Client: The target is DNA-3-methyladenine glycosylase from Microbacterium: MTGLVPATREALGGLPVEVAPLLLGAELRATVDGDTVAVRITEVEAYHGRGTGPVPDPGSHARMGYTRRNATMWGEAGHLYVYLSHGIHSCVNVVCGPEGSAGGVLLRAGEVVEGTDAAFRRRVAARTPRDLARGPGRLGDALGLRHARHDGIDAVTGEARDGAVARLLLREEPV

The starting minibinder is: MDFVIRFSREDGRIVLRLDDDDDDDDDDEREFFEELRELLRGYREGYNELADGGDEEAIRKAYKKYIKKLIEIVRRYRRRR

Predicted complex (target, then binder):
């Protein structure tokens, strides 16, 4: 109806550099504690690290290898890896690539297209709609996604996690 | 060490930026990053020329062409590792 389709594991199973173009213009829709906010993604970062295997290590989080804190990053594509930046900002990453590859795409910025009032309540410092989700911490805050509660949420199936549901919707015709 | 490619939508165009915080390591890695930087530089320069002409379809085709080349470079590097 909006030219968007549910993301599949297959679409998200490629290298970060292959998945990132699919996420431009895509929407991440989250319902958290009864409030729905949808963000159209406008800026992403495809993380590739220098690893010991055939797949580049996707950044500093995976350099320490598997830990309890970054377990989501090593899992199945399409889960959201939500982590704290500077101890206060929940940054949202889409896990991509084969399970165990620790590939990811950071959602750095977007435009709120649904749930603007809820987004403003969460983003008290925002002055205009343009300020709601333009920045990785801002995007996570606008969606209401928190590291402690929602890390690992499955954005492909929409399976609920700690009172939240998230769905990633890709453009039918990529940009 | 690691590298990040940022995809941004700016003024109706898609901007690609490489962020590589290492300048080290082996010859294969150095060659890979040089190839990436060359590709992205060519994209930026070619995009600016097309944008002056205002042909949106040509801009979109160039973007798609460069994305394919970008993916190929990364896949080739992956195969050698």
């Amino acid at each position: 109806m909006t030219g968007l389709v549910p993301a599949t594991r297959e679409a998200l199973g490629g290298l970060p550099v292959e998945v990132a173009p699919l996420l431009l213009g895509a929407e991440l829709r989250a319902t958290v504690d009864g409030d729905t906010v949808a963000v159209r993604i406008t800026e992403v970062e495809a993380y590739h690290g220098r690893g010991t295997g055939p797949v580049p290590d996707p950044g500093s989080h995976a350099r320490m290898g598997y830990t309890r804190r970054n377990a989501t990053m090593w899992g199945e594509a399409g889960h959201l890896y939500v982590y704290l930046s500077h101890g206060i900002h929940s940054c949202v990453n889409v896990v991509c690539g084969p399970e165990g590859s620790a590939g990811g795409v950071l959602l750095r910025a977007g435009e709120v297209v649904e749930g603007t009032d809820a987004a403003f309540r969460r983003r008290v410092a925002a002055r205009t709609p343009r300020d709601l989700a333009r920045g990785p911490g801002r995007l996570g805050d606008a969606l209401g996604l928190r590291h402690a509660r929602h890390d690992g949420i499955d954005a492909v199936t929409g399976e609920a996690r700690d009172g939240a549901v998230a769905r990633l919707l890709l453009r039918e015709e990529p940009v | 060490m690691d590298f990040v490619i940022r995809f941004s939508r700016e003024d109706g165009r898609i901007v690609l930026r490489l962020d590589d915080d290492d300048d080290d390591d082996d010859d294969d890695e150095r060659e890979f990053f040089e190839e990436l930087r060359e590709l992205l530089r060519g994209y930026r320069e070619g995009y600016n020329e097309l944008a002056d002409g205002g042909d949106e379809e040509a801009i979109r085709k160039a973007y798609k062409k460069y994305i394919k080349k970008l993916i190929e470079i990364v896949r080739r590097y992956r195969r050698r590792r």

Consultant: Every structure and binding outcome here is predicted rather than measured.

Client: What do the binder replacements Asp24Trp and Val74Leu do?

Consultant: Predicted affinity decreases, so the starting design remains our template. Loop residue Asp24 has no lasting contact, while Val74 in helix 2 rests against target Val17. The candidate cannot be placed reliably, leaving the cause unclear.

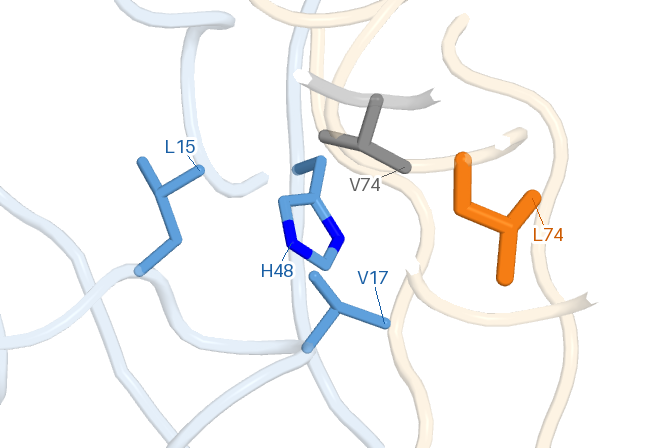
Val74Leu is overlaid on the template pose near target Leu15, Val17 and His48, with the old side chain gray, the new orange and target residues blue. Here and below, any dashes link polar atoms that lie close in one sampled model; the discussion ignores those that don't recur across predictions.

Client: What about Met1Ile with Ser8Leu?

Consultant: This candidate scores below the template, and its placement is uncertain. Terminal Met1 only grazes target Arg50, but Ser8 in strand 1 hydrogen-bonds to target Glu43, which leucine's side chain cannot do.

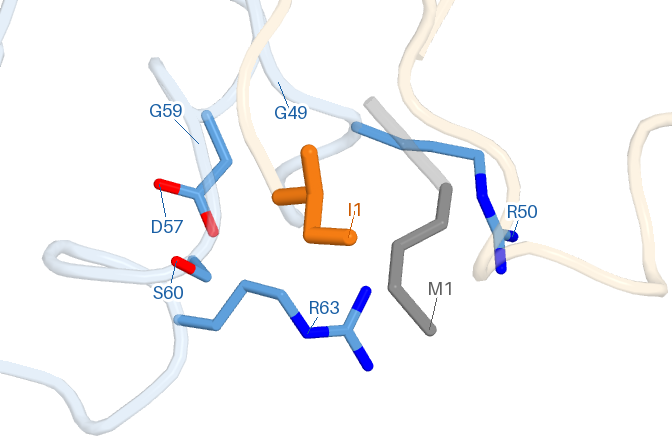
Met1Ile is overlaid on the template pose near target Gly49, Arg50 and Arg63.

Client: And Phe3Tyr with Ser8Asn?

Consultant: Predicted affinity increases greatly, making this the template. In strand 1, Tyr3 keeps the backbone hydrogen bond and packing with target His48, and Asn8 still hydrogen-bonds to target Glu43. The binder shifts: its Arg9 takes over from Ile14 against target Leu24, and its Glu10 meets target Thr42 and forms a salt bridge with Arg134. Neither replacement can be credited alone.

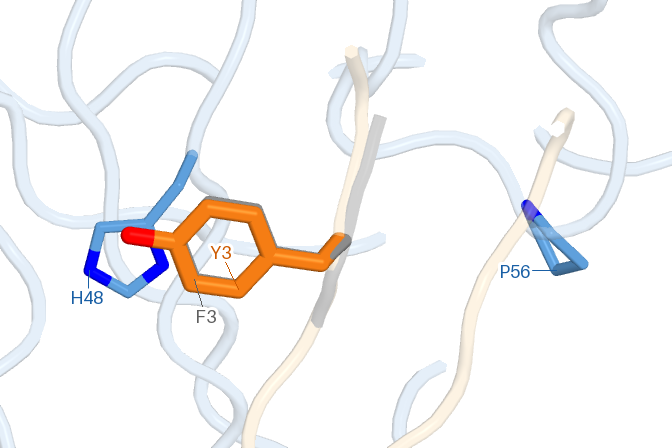
Phe3Tyr is shown with target His48 and Pro56.

Client: How about Asn8Asp and Asp20Glu?

Consultant: They are predicted to impair binding severely, with no dependable pose. Loop residue Asp20 has no stable contact to lose. Asp8 would put a negative charge beside target Glu43, so repulsion is plausible.

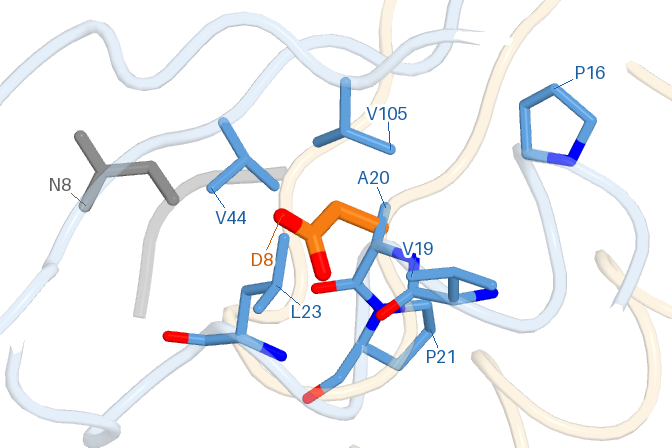
Asn8Asp is overlaid on the template pose, with target Ala20, Pro21 and Val44.

Client: What happens with Asp19Leu and Glu45Arg?

Consultant: The candidate scores above the template and replaces it. In the loop, Asp19 only brushes target Thr52, whereas Leu19 lies against target Tyr47 and Gly59. Binder Arg17 and Asp22 gain salt bridges to target Glu45 and Arg50, respectively. Binder position 45, in helix 1, stays off the interface, so leucine's nonpolar packing is the likelier, though unproven, contributor.

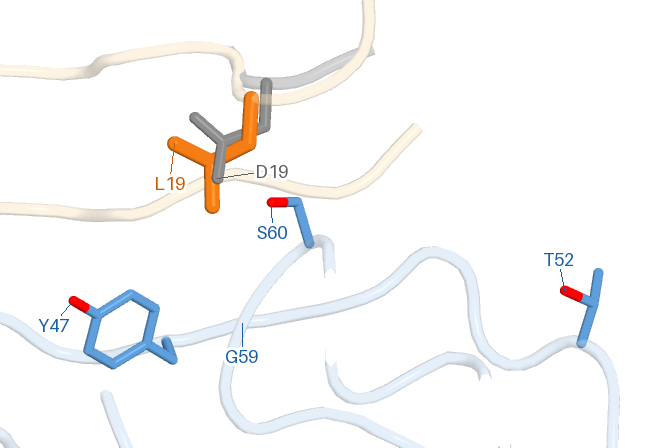
Asp19Leu is shown with target Tyr47, Thr52 and Gly59.

Client: And Asp2Ser with Arg9Val?

Consultant: Predicted affinity decreases sharply, and no reliable pose emerges. Asp2 in strand 1 touches target Gly49, while loop residue Arg9 contacts target Leu24, Gly25 and Thr42. Both sit near like charges, target Asp57 and Arg171, but any relief from neutralizing them is apparently outweighed.

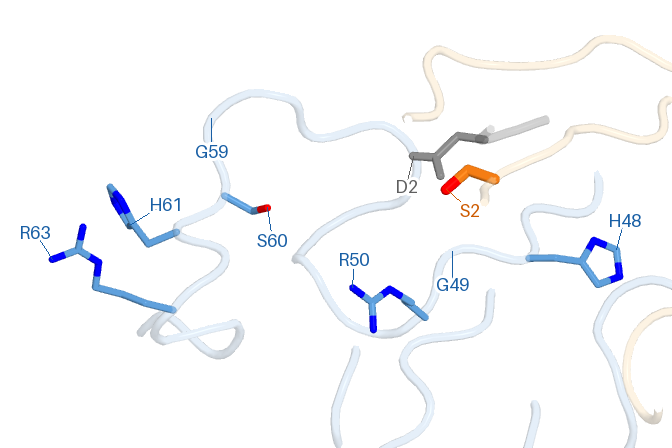
Asp2Ser is shown with target His48, Gly49 and Arg50.

Client: What of Val4Ser and Glu10Phe?

Consultant: Together they score below the template. In strand 1, Ser4 gains a hydrogen bond to target Glu45 but loses valine's contact with Ala46. Phe10, in a loop, gives up the salt bridge to target Arg134, and binder Asp22 loses its own to target Arg50. These losses may outweigh the new bond.

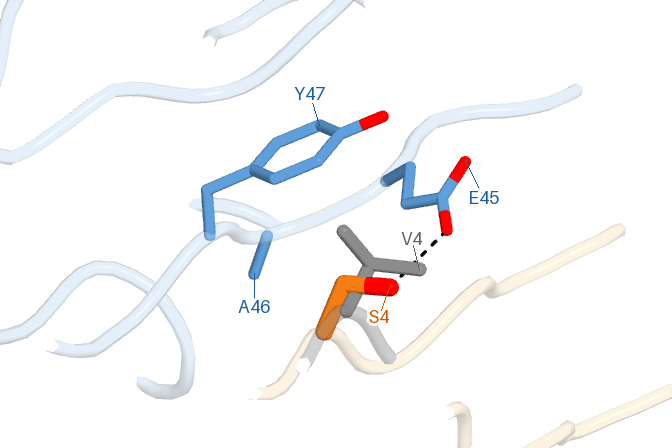
Val4Ser is shown with target Glu45, Ala46 and Tyr47.

Client: How do Leu19Gln and Asp20Trp fare?

Consultant: Predicted affinity decreases greatly. The binder sits differently, with neither loop residue engaging the target. Leucine's packing against target Tyr47 and Gly59 disappears, consistent with a nonpolar preference at position 19, though tryptophan may also matter.

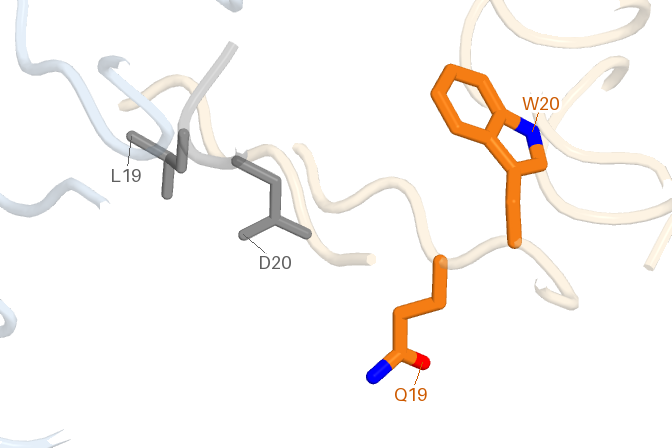
Leu19Gln and Asp20Trp are shown with the template overlaid on the candidate's pose.

Client: What about Tyr63Phe and Lys64Arg?

Consultant: This pair in helix 2 is predicted to improve binding, and both enter the template. Phe63 retains the contacts with target Leu24 and Val175, suggesting the hydroxyl is dispensable. Arg64 still touches Val175 and adds a hydrogen bond to its backbone, a possible source of the gain. Binder Arg9 loses its packing against target Gly25 and Thr42.

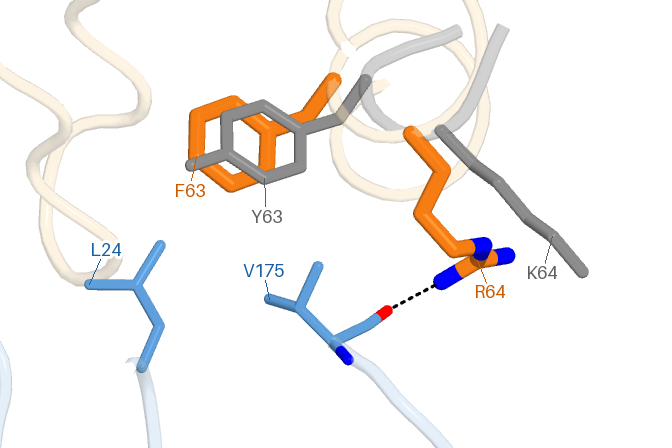
Tyr63Phe and Lys64Arg are shown with target Leu24 and Val175.

Client: What do Asp2Ser and Arg9Val do on this template?

Consultant: Predicted affinity decreases. Val9 keeps the backbone hydrogen bond to target Thr42, but Ser2 lets go of target Gly49. Binder Leu19 and Phe63 also lose contact with target Tyr47 and Val175, respectively, suggesting a looser fit.

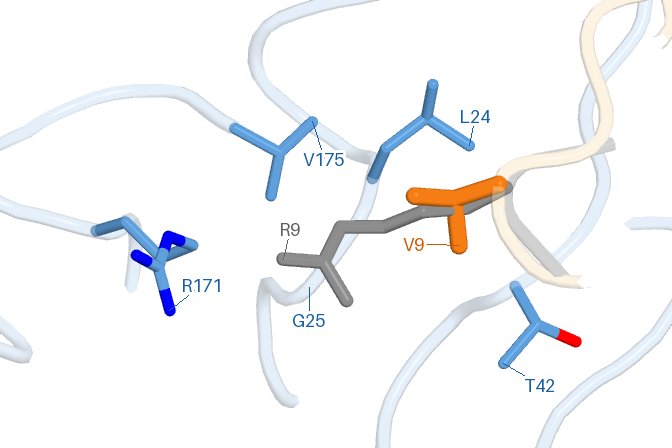
Arg9Val is shown with target Leu24, Thr42 and Val175.

Client: And Met1Asn with Arg6Trp?

Consultant: That candidate scores far below the template and has no trustworthy placement. Met1 is peripheral, but Arg6 in strand 1 lies against target Glu43, Glu45 and Arg108, forming a salt bridge with Glu45. Bulky, neutral tryptophan cannot supply that pairing, which may explain the drop.

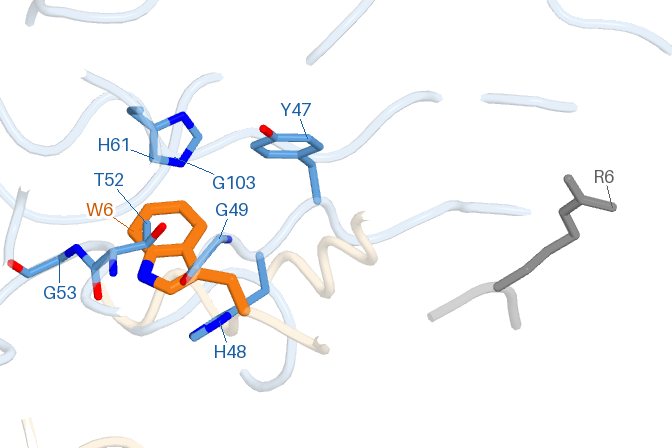
Arg6Trp is overlaid on the template pose, with target Tyr47, His48 and Gly49.

Client: How about Val4Asp and Arg64Ile?

Consultant: They are predicted to impair binding heavily. Without a reliable pose I can only infer why: Asp4 would bring a negative charge to target Glu45, and isoleucine's side chain cannot hydrogen-bond to the backbone of target Val175.

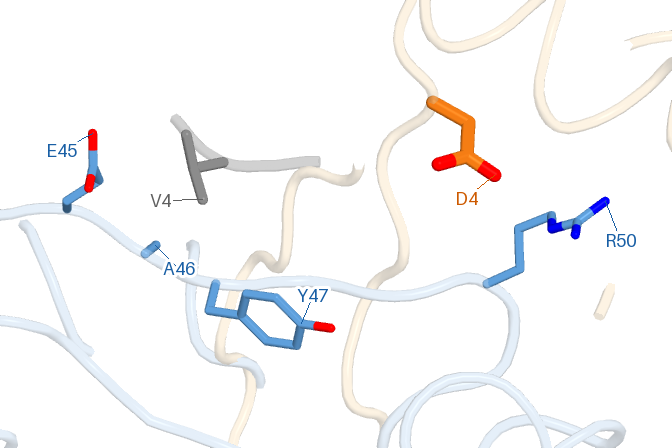
Val4Asp is overlaid on the template pose near target Glu45 and Tyr47.

Client: And Val4Glu with Ile71Leu?

Consultant: Predicted affinity decreases steeply, and the pose is uncertain. Glutamate could likewise repel target Glu45. However, Ile71 in helix 2 sits against target Val17 and Glu18, so its altered branching may contribute.

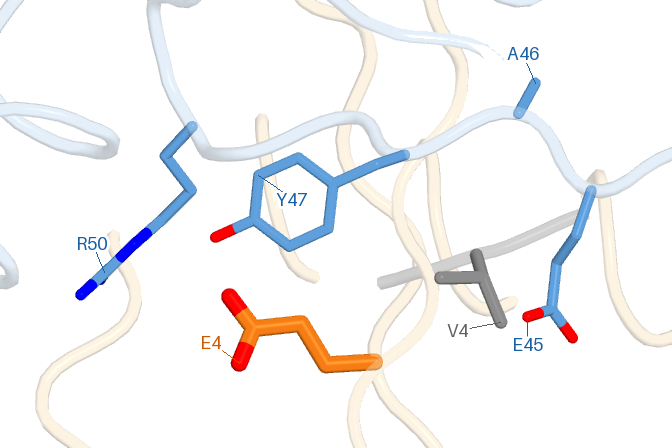
Val4Glu is overlaid on the template pose near target Glu45 and Tyr47.

Client: What do Asp2Glu and Arg78Glu do?

Consultant: They score far below the template. The binder shifts, and its position 2 moves from target Gly49 to Thr52. In helix 2, Glu78 loses arginine's contact with target Leu15 and merely skims His48. Binder Glu10's salt bridge to target Arg134 also breaks, so the cost seems spread across the interface.

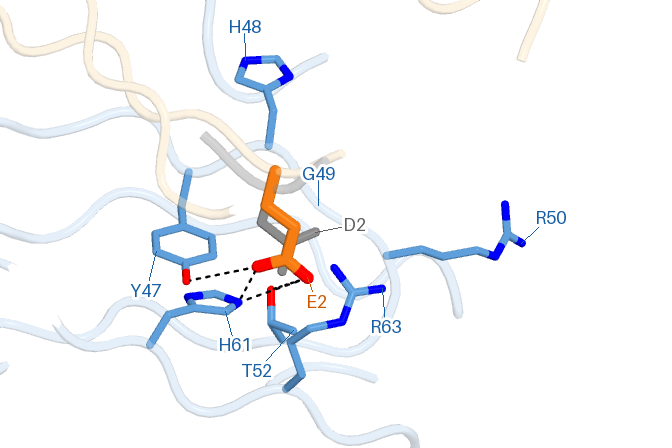
Asp2Glu is shown with target Gly49, Arg50 and Thr52.

Client: What about Glu29Ala and Arg81Val?

Consultant: Predicted affinity decreases. Neither position, in helix 1 and at the tail respectively, holds a target contact before or after, so the contacts do not explain this.

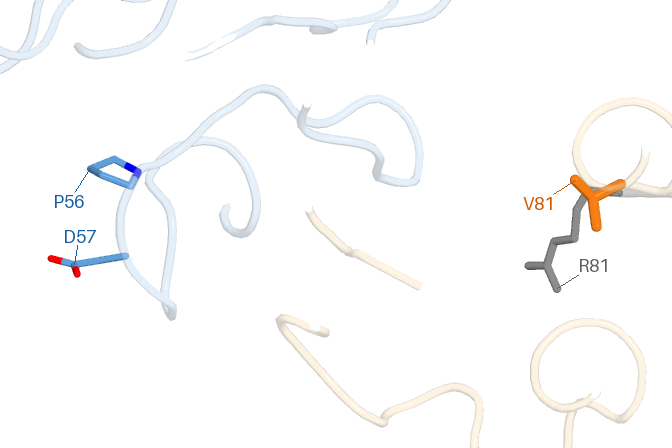
Arg81Val is shown with target Pro56 and Asp57.

Client: And Val4Tyr with Arg6Lys?

Consultant: These are predicted to impair binding greatly. The binder shifts, both positions disengage, and its Phe7 loses target Pro21. Tyrosine may be too large, or lysine may not reproduce arginine's pairing with target Glu45 despite sharing its charge.

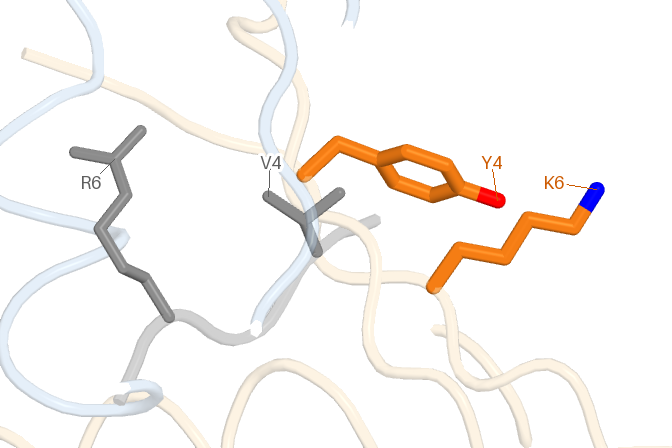
Arg6Lys and Val4Tyr are shown with the template overlaid on the candidate's pose.

Client: Which design comes out best overall?

Consultant: The template carrying Phe3Tyr, Ser8Asn, Asp19Leu, Glu45Arg, Tyr63Phe and Lys64Arg, which scores far above the start: MDYVIRFNREDGRIVLRLLDDDDDDDDDEREFFEELRELLRGYRRGYNELADGGDEEAIRKAFRKYIKKLIEIVRRYRRRR

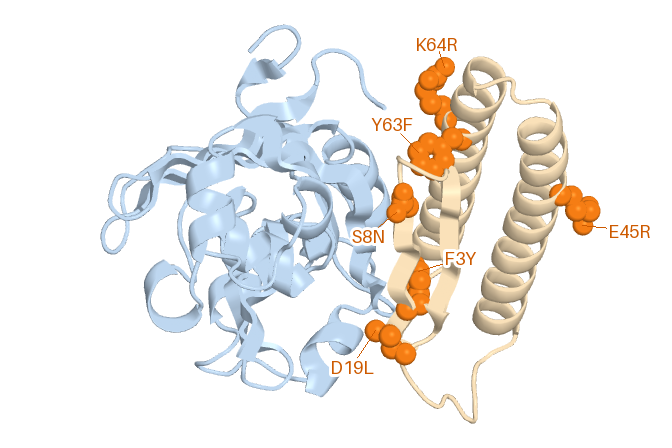
The final complex shows the target in pale blue, the binder in pale orange and side chains differing from the start as orange spheres.

Client: What does this target want from a binder?

Consultant: The predictions favor a strand pairing with the target's own, through backbone hydrogen bonds from binder positions 3, 5, 7 and 9 to target His48, Ala46, Val44 and Thr42. Along it, they favor aspartate at 2, aromatics at 3 and 7, compact nonpolar valine at 4, arginine at 6 facing target Glu45, and a neutral hydrogen-bonding residue at 8 facing target Glu43.

Around that strand, they favor binder Leu19 against target Tyr47, and salt bridges from binder Glu10, Arg17 and Asp22 to target Arg134, Glu45 and Arg50. Helix 2 covers target Val17, Pro21 and Leu24 with nonpolar side chains, while its Arg64 bonds to target Val175 and its Arg75 pairs with target Glu18.

They disfavor acids at binder positions 4 and 8, bulky aromatics at 4 and 6, and giving up Glu10's charge or Leu19's packing. Because the replacements come in pairs, each single-position preference remains an inference.